# Fitting a nanobody to a helical site on a Campylobacter Mod protein

The site posed a problem of mixed chemistry: on a largely helical surface, leucine, valine and aromatic side chains lay among lysines, glutamates and an arginine. A binder had to cover nonpolar groups while accommodating charges of both signs. The target was the type III restriction-modification system EcoPI enzyme Mod from Campylobacter, possibly just one domain of it. All structures and binding effects described here were computed, and none was measured.

Target sequence: MTALLTTFAVYDGIKLTDEPKRVDLEGYEGYYAQKKLYLINENFNGKNLKALVEKIDSDKEFAPEKIVIYEPSFESSRWRELDEVIKNYANKKNLQISLIARH

Starting nanobody sequence: QVQLVESGGGLVQAGGSLRLSCAASGFDDFPFIQGWYRQAPGKEREFVAAIDILIGTTYYADSVKGRFTISRDNAKNTVYLQMNSLKPEDTAVYYCAVATLSGFRNVSGVAYWGQGTQVTVSS

Computed backbone of the complex, before any changes:
């Protein structure tokens, strides 16, 4: 897990001194740095997504522009629906948020 | 597991009103569209109304716009369909359903169905 997070962060150009911080999403642990949110753990569900959008609405220091998922942790139909939901939310809020699946 | 229980159907005169309820469990997971579909005798099941339970956006079939209103009580995990100015052509079995955002306008995008509740509008 830590190695996978480090690999994705290095690929994205996140500096070693600016390591992603833990974000609790109703019991799901994400990692956030430089407007990128990493969702690498299994069992991300709709309750966690609700918590994610509520945090974006309420926490001005939390403004992801990219949500990076570890594709093997998600069923394929689920991350495709997540992508549509994130696009719909972002459009309604006049935000720019994209979902990126990585393997 | 998602479970959907409809109530509120019945017999009503044309021009009247009914309110349908759908009590649901498991909505803290995908998919996020909860809605209503109907099937009139001898016809295919068709979309009526939906709500995005995440952000509250509502959607309506053209045939019911202005007459039907969908709403949700998040605390009770219950979706309502307020049906006003009912017409005989609104007679159908009404089904609560959960569907994907990309597919809710078609029955093929529905992941889970309720048992249905009969609505009969007499002339």
């Amino acid at each position: 897990m830590t190695a996978l997070l480090t690999t994705f962060a290095v690929y994205d150009g996140i500096k070693l001194t600016d390591e992603p911080k833990r974000v609790d999403l109703e019991g799901y642990e994400g990692y956030y740095a430089q407007k990128k949110l990493y969702l690498i753990n299994e069992n991300f569900n709709g309750k966690n997504l609700k918590a994610l959008v509520e945090k974006i609405d309420s926490d001005k220091e939390f403004a992801p522009e990219k949500i990076v998922i570890y594709e093997p942790s998600f069923e394929s139909s689920r991350w495709r629906e997540l992508d549509e939901v994130i696009k719909n939310y972002a459009n309604k809020k006049n935000l720019q948020i994209s979902l990126i699946a990585r393997h | 597991q998602v479970q959907l229980v409809e109530s509120g159907g019945g017999l009503v005169q044309a021009g009247g009103s009914l309110r349908l309820s759908c009590a649901a469990s498991g909505f803290d997971d995908f998919p996020f569209i909860q809605g209503w579909y109907r099937q009139a005798p001898g016809k295919e099941r068709e979309f009526v109304a939906a709500i995005d339970i995440l952000i509250g956006t509502t959607y309506y079939a053209d045939s019911v716009k202005g007459r039907f209103t969908i709403s949700r009580d998040n605390a009770k995990n219950t979706v309502y369909l307020q049906m006003n100015s009912l017409k005989p052509e609104d007679t159908a079995v009404y089904y609560c359903a959960v569907a994907t955002l990309s597919g809710f306008r078609n029955v093929s995008g529905v992941a889970y169905w309720g048992q249905g509740t009969q609505v009969t509008v007499s002339s």

Numbering ran sequentially along each chain, without an antibody scheme. Each step altered the incumbent, the best design up to that point, and was compared with it. Replacements were carried forward only where stated.

## 1. Position 30

Replacing F with E at position 30, in CDR1, sent computed binding sharply down. F30 had lain against the target's L49, R78 and L82, whereas the variant could not be placed reliably. A carboxylate was probably a poor partner for the leucines, even with an arginine nearby.

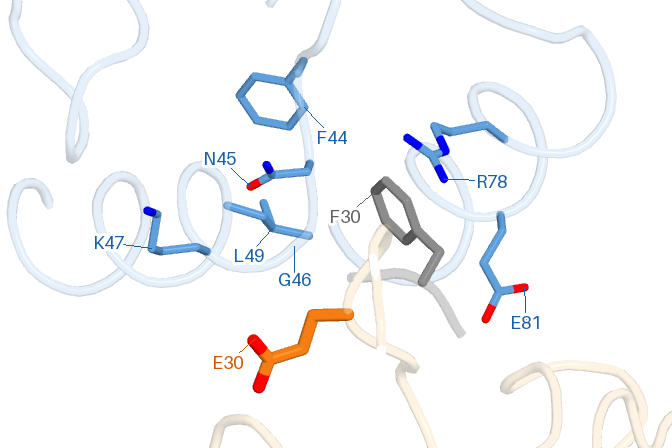
F to E at position 30, overlaid on the earlier pose near L49, R78 and E81, with the old side chain gray, the new one orange and target residues blue. These views use one predicted model apiece and draw its polar contacts as dashes; only those that persist from model to model count as bonds in the text.

## 2. Position 100

The change of T to S at position 100, in CDR3, was predicted to be harmful. T100 had rested against the target's E81, which serine only grazed. Serine keeps the hydroxyl but lacks the methyl group, so threonine's branched shape seemed to matter.

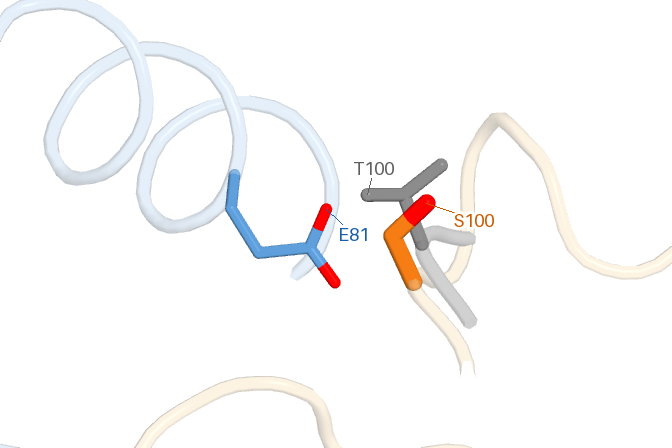
T to S at position 100, beside the target's E81.

## 3. Positions 54 and 101

With L to N at position 54 and L to Y at position 101, the design was expected to be a much weaker binder. In CDR2, L54 had covered the target's L49, K50 and V53. In CDR3, L101 had touched the target's E84, V85 and N88 while its backbone hydrogen-bonded to E81. No dependable binding mode remained, and either the added polarity or the added bulk could have been responsible.

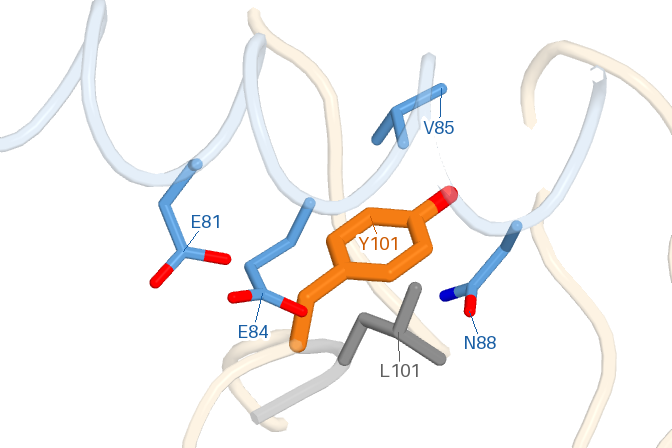
L to Y at position 101, with the target's E81, E84, V85 and N88.

## 4. Position 54

On its own, L to Y at position 54 was predicted to be strongly deleterious. The leucine's fit against the target's L49, K50 and V53 gave way to an uncertain placement of the whole nanobody. Tyrosine offers ample nonpolar surface, so the spot may have required leucine's particular size and shape.

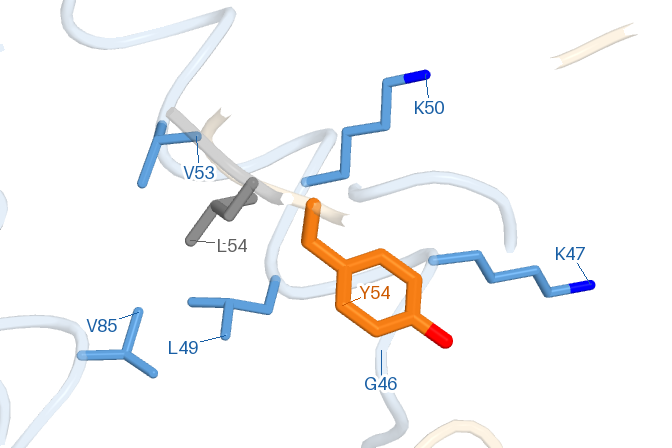
L to Y at position 54, near the target's L49, K50 and V53.

## 5. Positions 28 and 55

Pairing D to R at position 28 with I to F at position 55 made the nanobody far less likely to bind, by the model. D28 had shared a backbone hydrogen bond with the target's G46, and I55 had leaned on the target's Y89 and K92. The complex became uncertain, with the charge reversal and the larger ring both plausible causes.

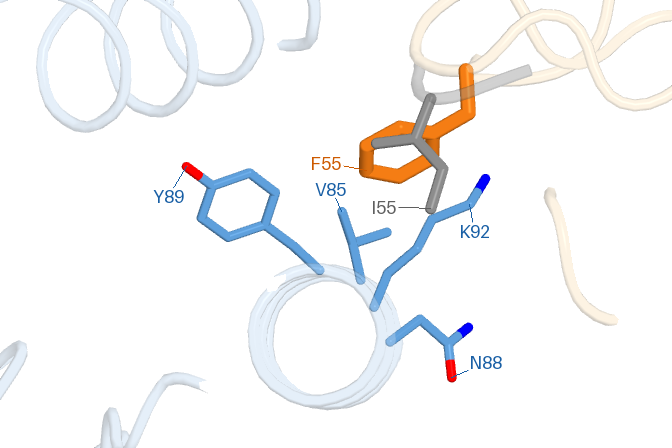
I to F at position 55, with the target's V85, N88, Y89 and K92.

## 6. Positions 54 and 101

Computed binding fell steeply for L to N at position 54 together with L to V at position 101. No trustworthy arrangement was found. Valine might have been too short to span the target's E84, V85 and N88 as L101 had. However, the polar N54 was shared with step 3 and could have accounted for both results.

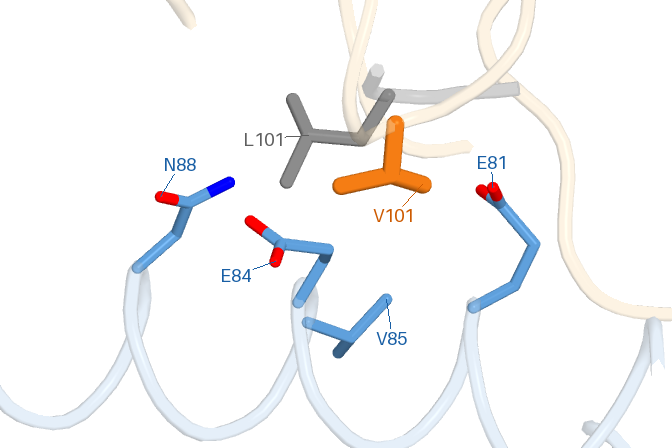
L to V at position 101, with the target's E81, E84, V85 and N88.

## 7. Positions 59 and 102

Y to R at position 59 and S to G at position 102 were jointly predicted to be very harmful. Y59 had only brushed the target's N88, and S102 its E81 and E84, yet the variant had no well-defined binding mode. Such faint contacts did not explain so large a loss, though glycine may have loosened CDR3.

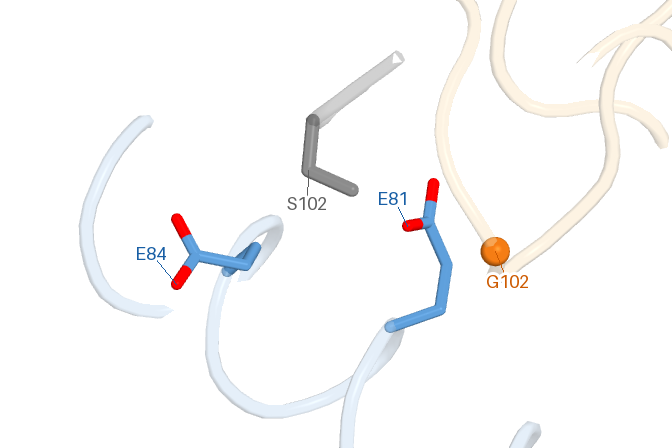
S to G at position 102, overlaid on the earlier pose beside the target's E81 and E84.

## 8. Positions 28 and 29

The variant with D to V at position 28 and D to G at position 29 was expected to bind far more weakly. D29 had touched the target's N45, hydrogen-bonded to the G46 backbone and formed a salt bridge with R78. Glycine could supply no such side-chain contacts, and the nanobody's placement became doubtful. The valine's share in this was unknown.

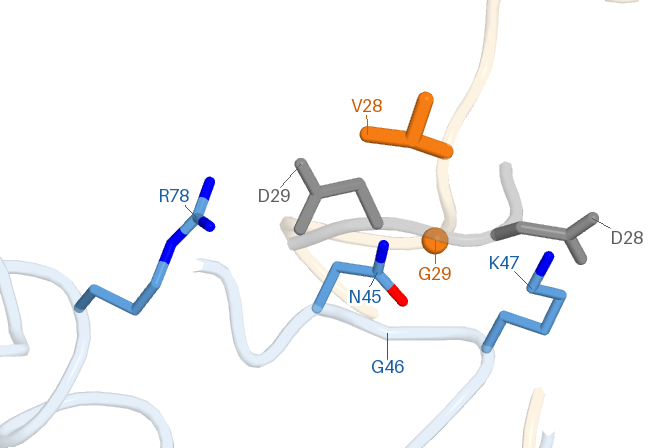
D to V at position 28 and D to G at position 29, overlaid on the earlier pose near the target's N45, G46, K47 and R78.

## 9. Positions 29 and 32

Combining D to K at position 29 with F to L at position 32 drove computed binding far down. Lysine put a positive charge where D29 had paired with the target's R78, and leucine removed the ring that had covered the target's G46, L49 and V85. Either could have explained the lack of a credible complex.

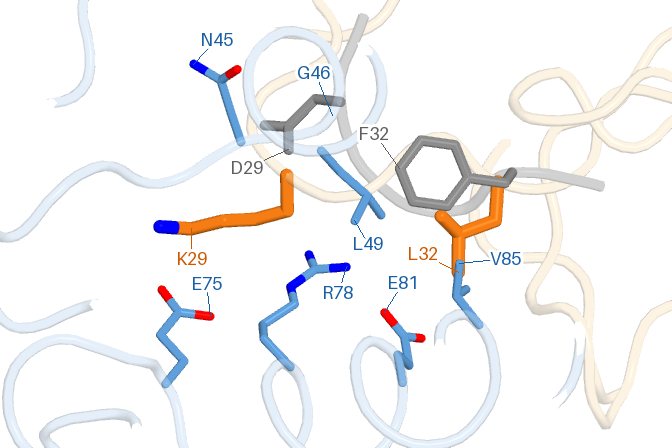
D to K at position 29 and F to L at position 32, near the target's G46, L49, R78 and V85.

## 10. Position 100

T to K at position 100 left the design less likely to bind, by the model. Like threonine, lysine lay against the target's E81, but no salt bridge appeared despite the opposite charges. The binder's D29 also lost its packing against the target's N45. Taken with step 2, this suggested that a compact, branched side chain suited the position.

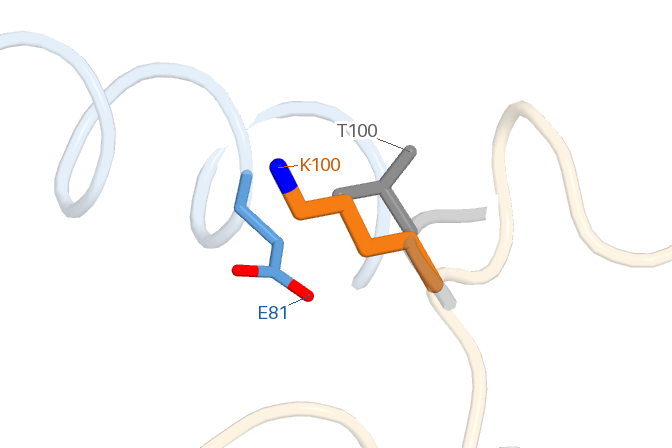
T to K at position 100, beside the target's E81.

## 11. Positions 28 and 111

D to E at position 28, made with A to K at position 111, was predicted to be deleterious. E28 kept the backbone hydrogen bond to the target's G46, and position 111 in CDR3 had no lasting contact before or after. The contacts therefore did not account for the decline.

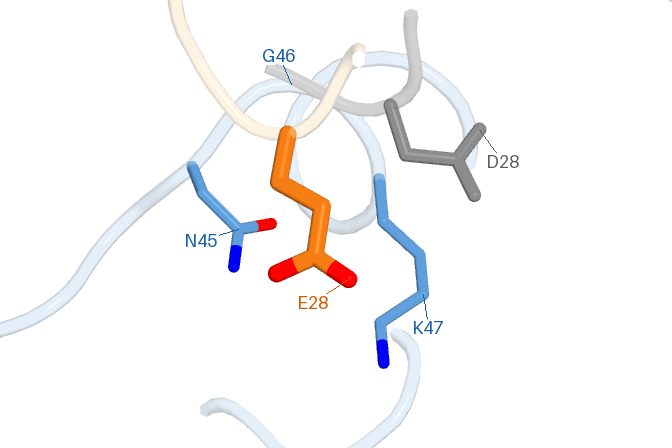
D to E at position 28, near the target's N45, G46 and K47.

## 12. Positions 57 and 59

A weaker binder was expected from T to I at position 57 plus Y to V at position 59. T57 had hydrogen-bonded to the target's K92, whereas isoleucine, having no hydroxyl, merely rested against it. V59 lost the tyrosine's light touch on the target's N88, and the binder's T100 no longer packed against E81. These losses may have added up.

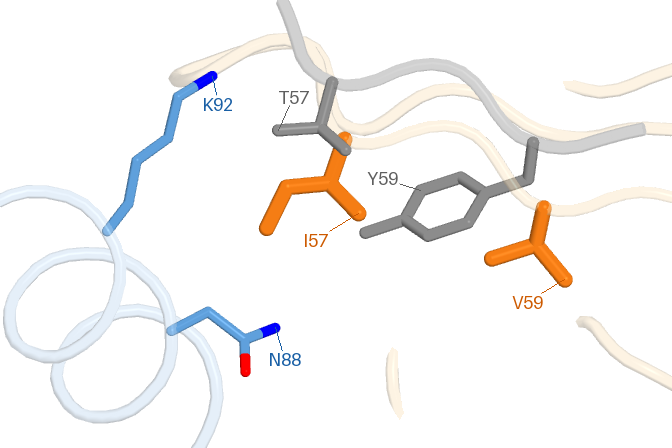
T to I at position 57 and Y to V at position 59, with the target's N88 and K92.

## 13. Positions 29 and 54

D to L at position 29 alongside L to N at position 54 was predicted to be highly deleterious. The model found no convincing fit. Leucine could not reproduce the polar bonds of D29 to the target's G46 and R78, while asparagine brought an amide to the target's L49 and V53. All three variants with N54 had fared badly, but none isolated it.

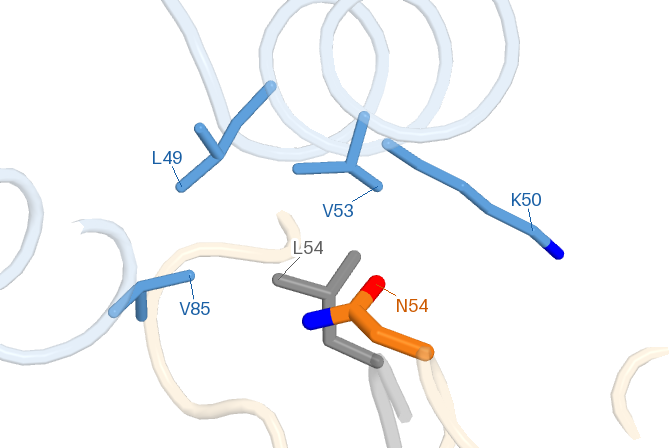
L to N at position 54, with the target's L49, K50, V53 and V85.

## 14. Positions 28 and 31

With D to S at position 28 and P to N at position 31, computed binding went up, and this design became the incumbent. Neither new residue held a steady contact: the backbone bond from position 28 to the target's G46 disappeared, as did the proline's slight contact with E81.

The gains came elsewhere. The binder's F27 met the target's K47, F30 reached G46, and S102 hydrogen-bonded to E81, although L54 left L49. Removing a rigid proline and a charge may have let CDR1 settle differently, but neither replacement could be credited alone.

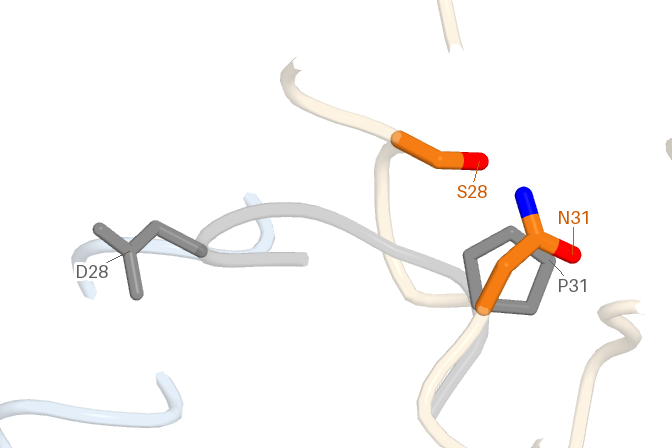
D to S at position 28 and P to N at position 31, with the old binder overlaid on the new pose and no target residue close enough to draw.

## 15. Positions 30 and 55

F to Q at position 30 with I to V at position 55 made binding much less likely, by the model. In the incumbent, F30 sat among the target's F44, N45, G46, L49, R78, E81 and L82, and I55 lay along N88, Y89 and K92. The variant had no reliable placement. A polar residue at position 30 echoed step 1, though the shorter valine may also have contributed.

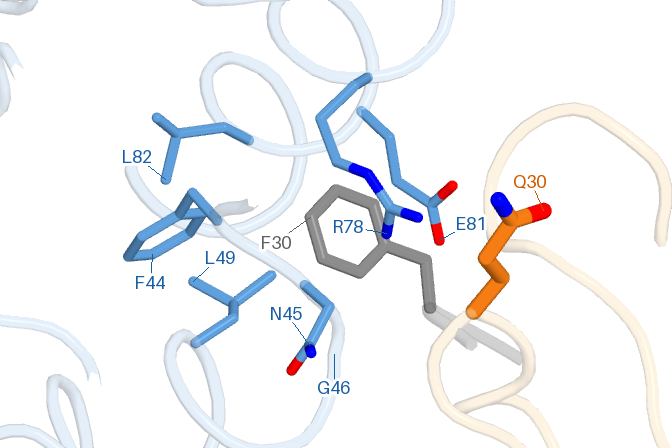
F to Q at position 30, among the target's F44, L49, R78, E81 and L82.

## 16. Position 30

F to W at position 30 was predicted to be beneficial and was carried into the new incumbent. Tryptophan touched the same target residues as phenylalanine, and its larger ring probably filled the space around F44, L49 and L82 more completely. The gain came even though the binder's D29 lost its salt bridge to the target's R78, suggesting that this ion pair was dispensable here.

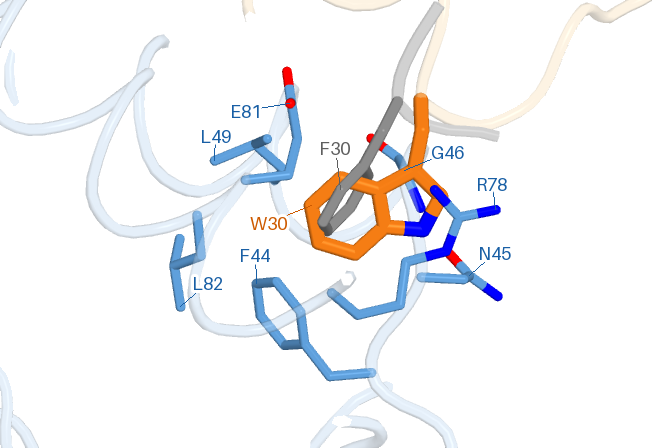
F to W at position 30, among the target's F44, L49, R78, E81 and L82.

## 17. Position 101

Computed binding dropped heavily with L to K at position 101. The target's nearby E81 and E84 might have seemed good partners for lysine, but no secure binding mode emerged. Leucine had also covered the target's V85 and N88, and its branched, nonpolar shape apparently mattered more than a complementary charge.

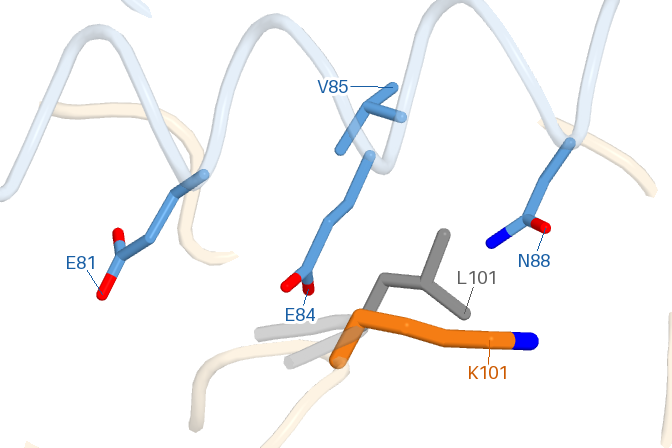
L to K at position 101, with the target's E81, E84, V85 and N88.

## 18. Position 54

The nanobody with L to V at position 54 was expected to be a far weaker binder. By then L54 packed only against the target's K50, and valine touched both K50 and V53, so the contacts did not explain the loss. With tyrosine also disfavored, the position seemed to need leucine's shape as well as nonpolar character.

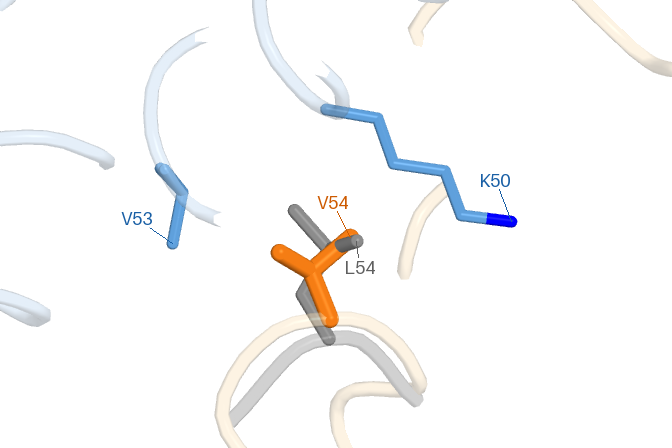
L to V at position 54, beside the target's K50 and V53.

## 19. Positions 52 and 55

D to G at position 52 combined with I to R at position 55 was predicted to be severely harmful. D52, originally hydrogen-bonded to the target's N88, by then only skimmed it, while I55 lay against N88, Y89 and K92. The variant could not be positioned with confidence. Arginine may have been repelled by K92, or glycine may have unsettled CDR2.

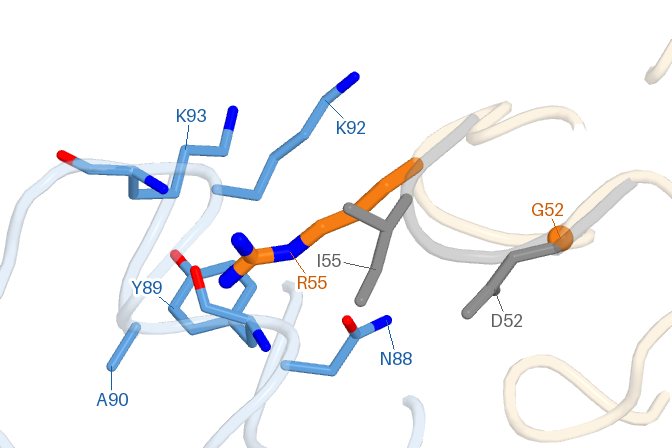
I to R at position 55 and D to G at position 52, overlaid on the earlier pose near the target's N88, Y89, K92 and K93.

## What the target wanted from a binder

The best design came from step 16 and carried D to S at position 28, F to W at position 30 and P to N at position 31. It was expected to be a much stronger binder than the start, and its modelled interface was confident.

Final sequence: QVQLVESGGGLVQAGGSLRLSCAASGFSDWNFIQGWYRQAPGKEREFVAAIDILIGTTYYADSVKGRFTISRDNAKNTVYLQMNSLKPEDTAVYYCAVATLSGFRNVSGVAYWGQGTQVTVSS

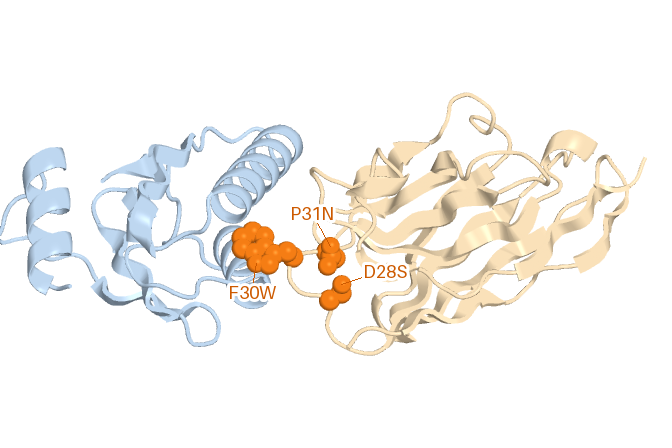
The final complex, with the target pale blue, the binder pale orange and the side chains that differ from the start as orange spheres.

The predictions favored a large aromatic at position 30, preferably tryptophan, against the target's F44, L49, R78 and L82. Around it in CDR1, F27 lay on the target's K47, F32 covered G46, L49 and K50, and D29 hydrogen-bonded to the G46 backbone. S28 and N31 were favored as a pair, without steady contacts of their own.

In CDR2, the model preferred leucine at position 54 against the target's K50. I55 covered the target's N88, Y89 and K92, although its replacements, like those of D29 and F32, were only tried in combination. In CDR3, the predictions favored threonine at position 100 and leucine at position 101, with the L101 backbone and S102 hydrogen-bonding to the target's E81.

The choices to avoid, by these predictions, were polar side chains at position 30, tyrosine or valine at position 54, serine at position 100, and lysine at position 100 or 101. For all its charges, this surface appeared to reward well-fitted nonpolar side chains and hydrogen bonds more than added charge.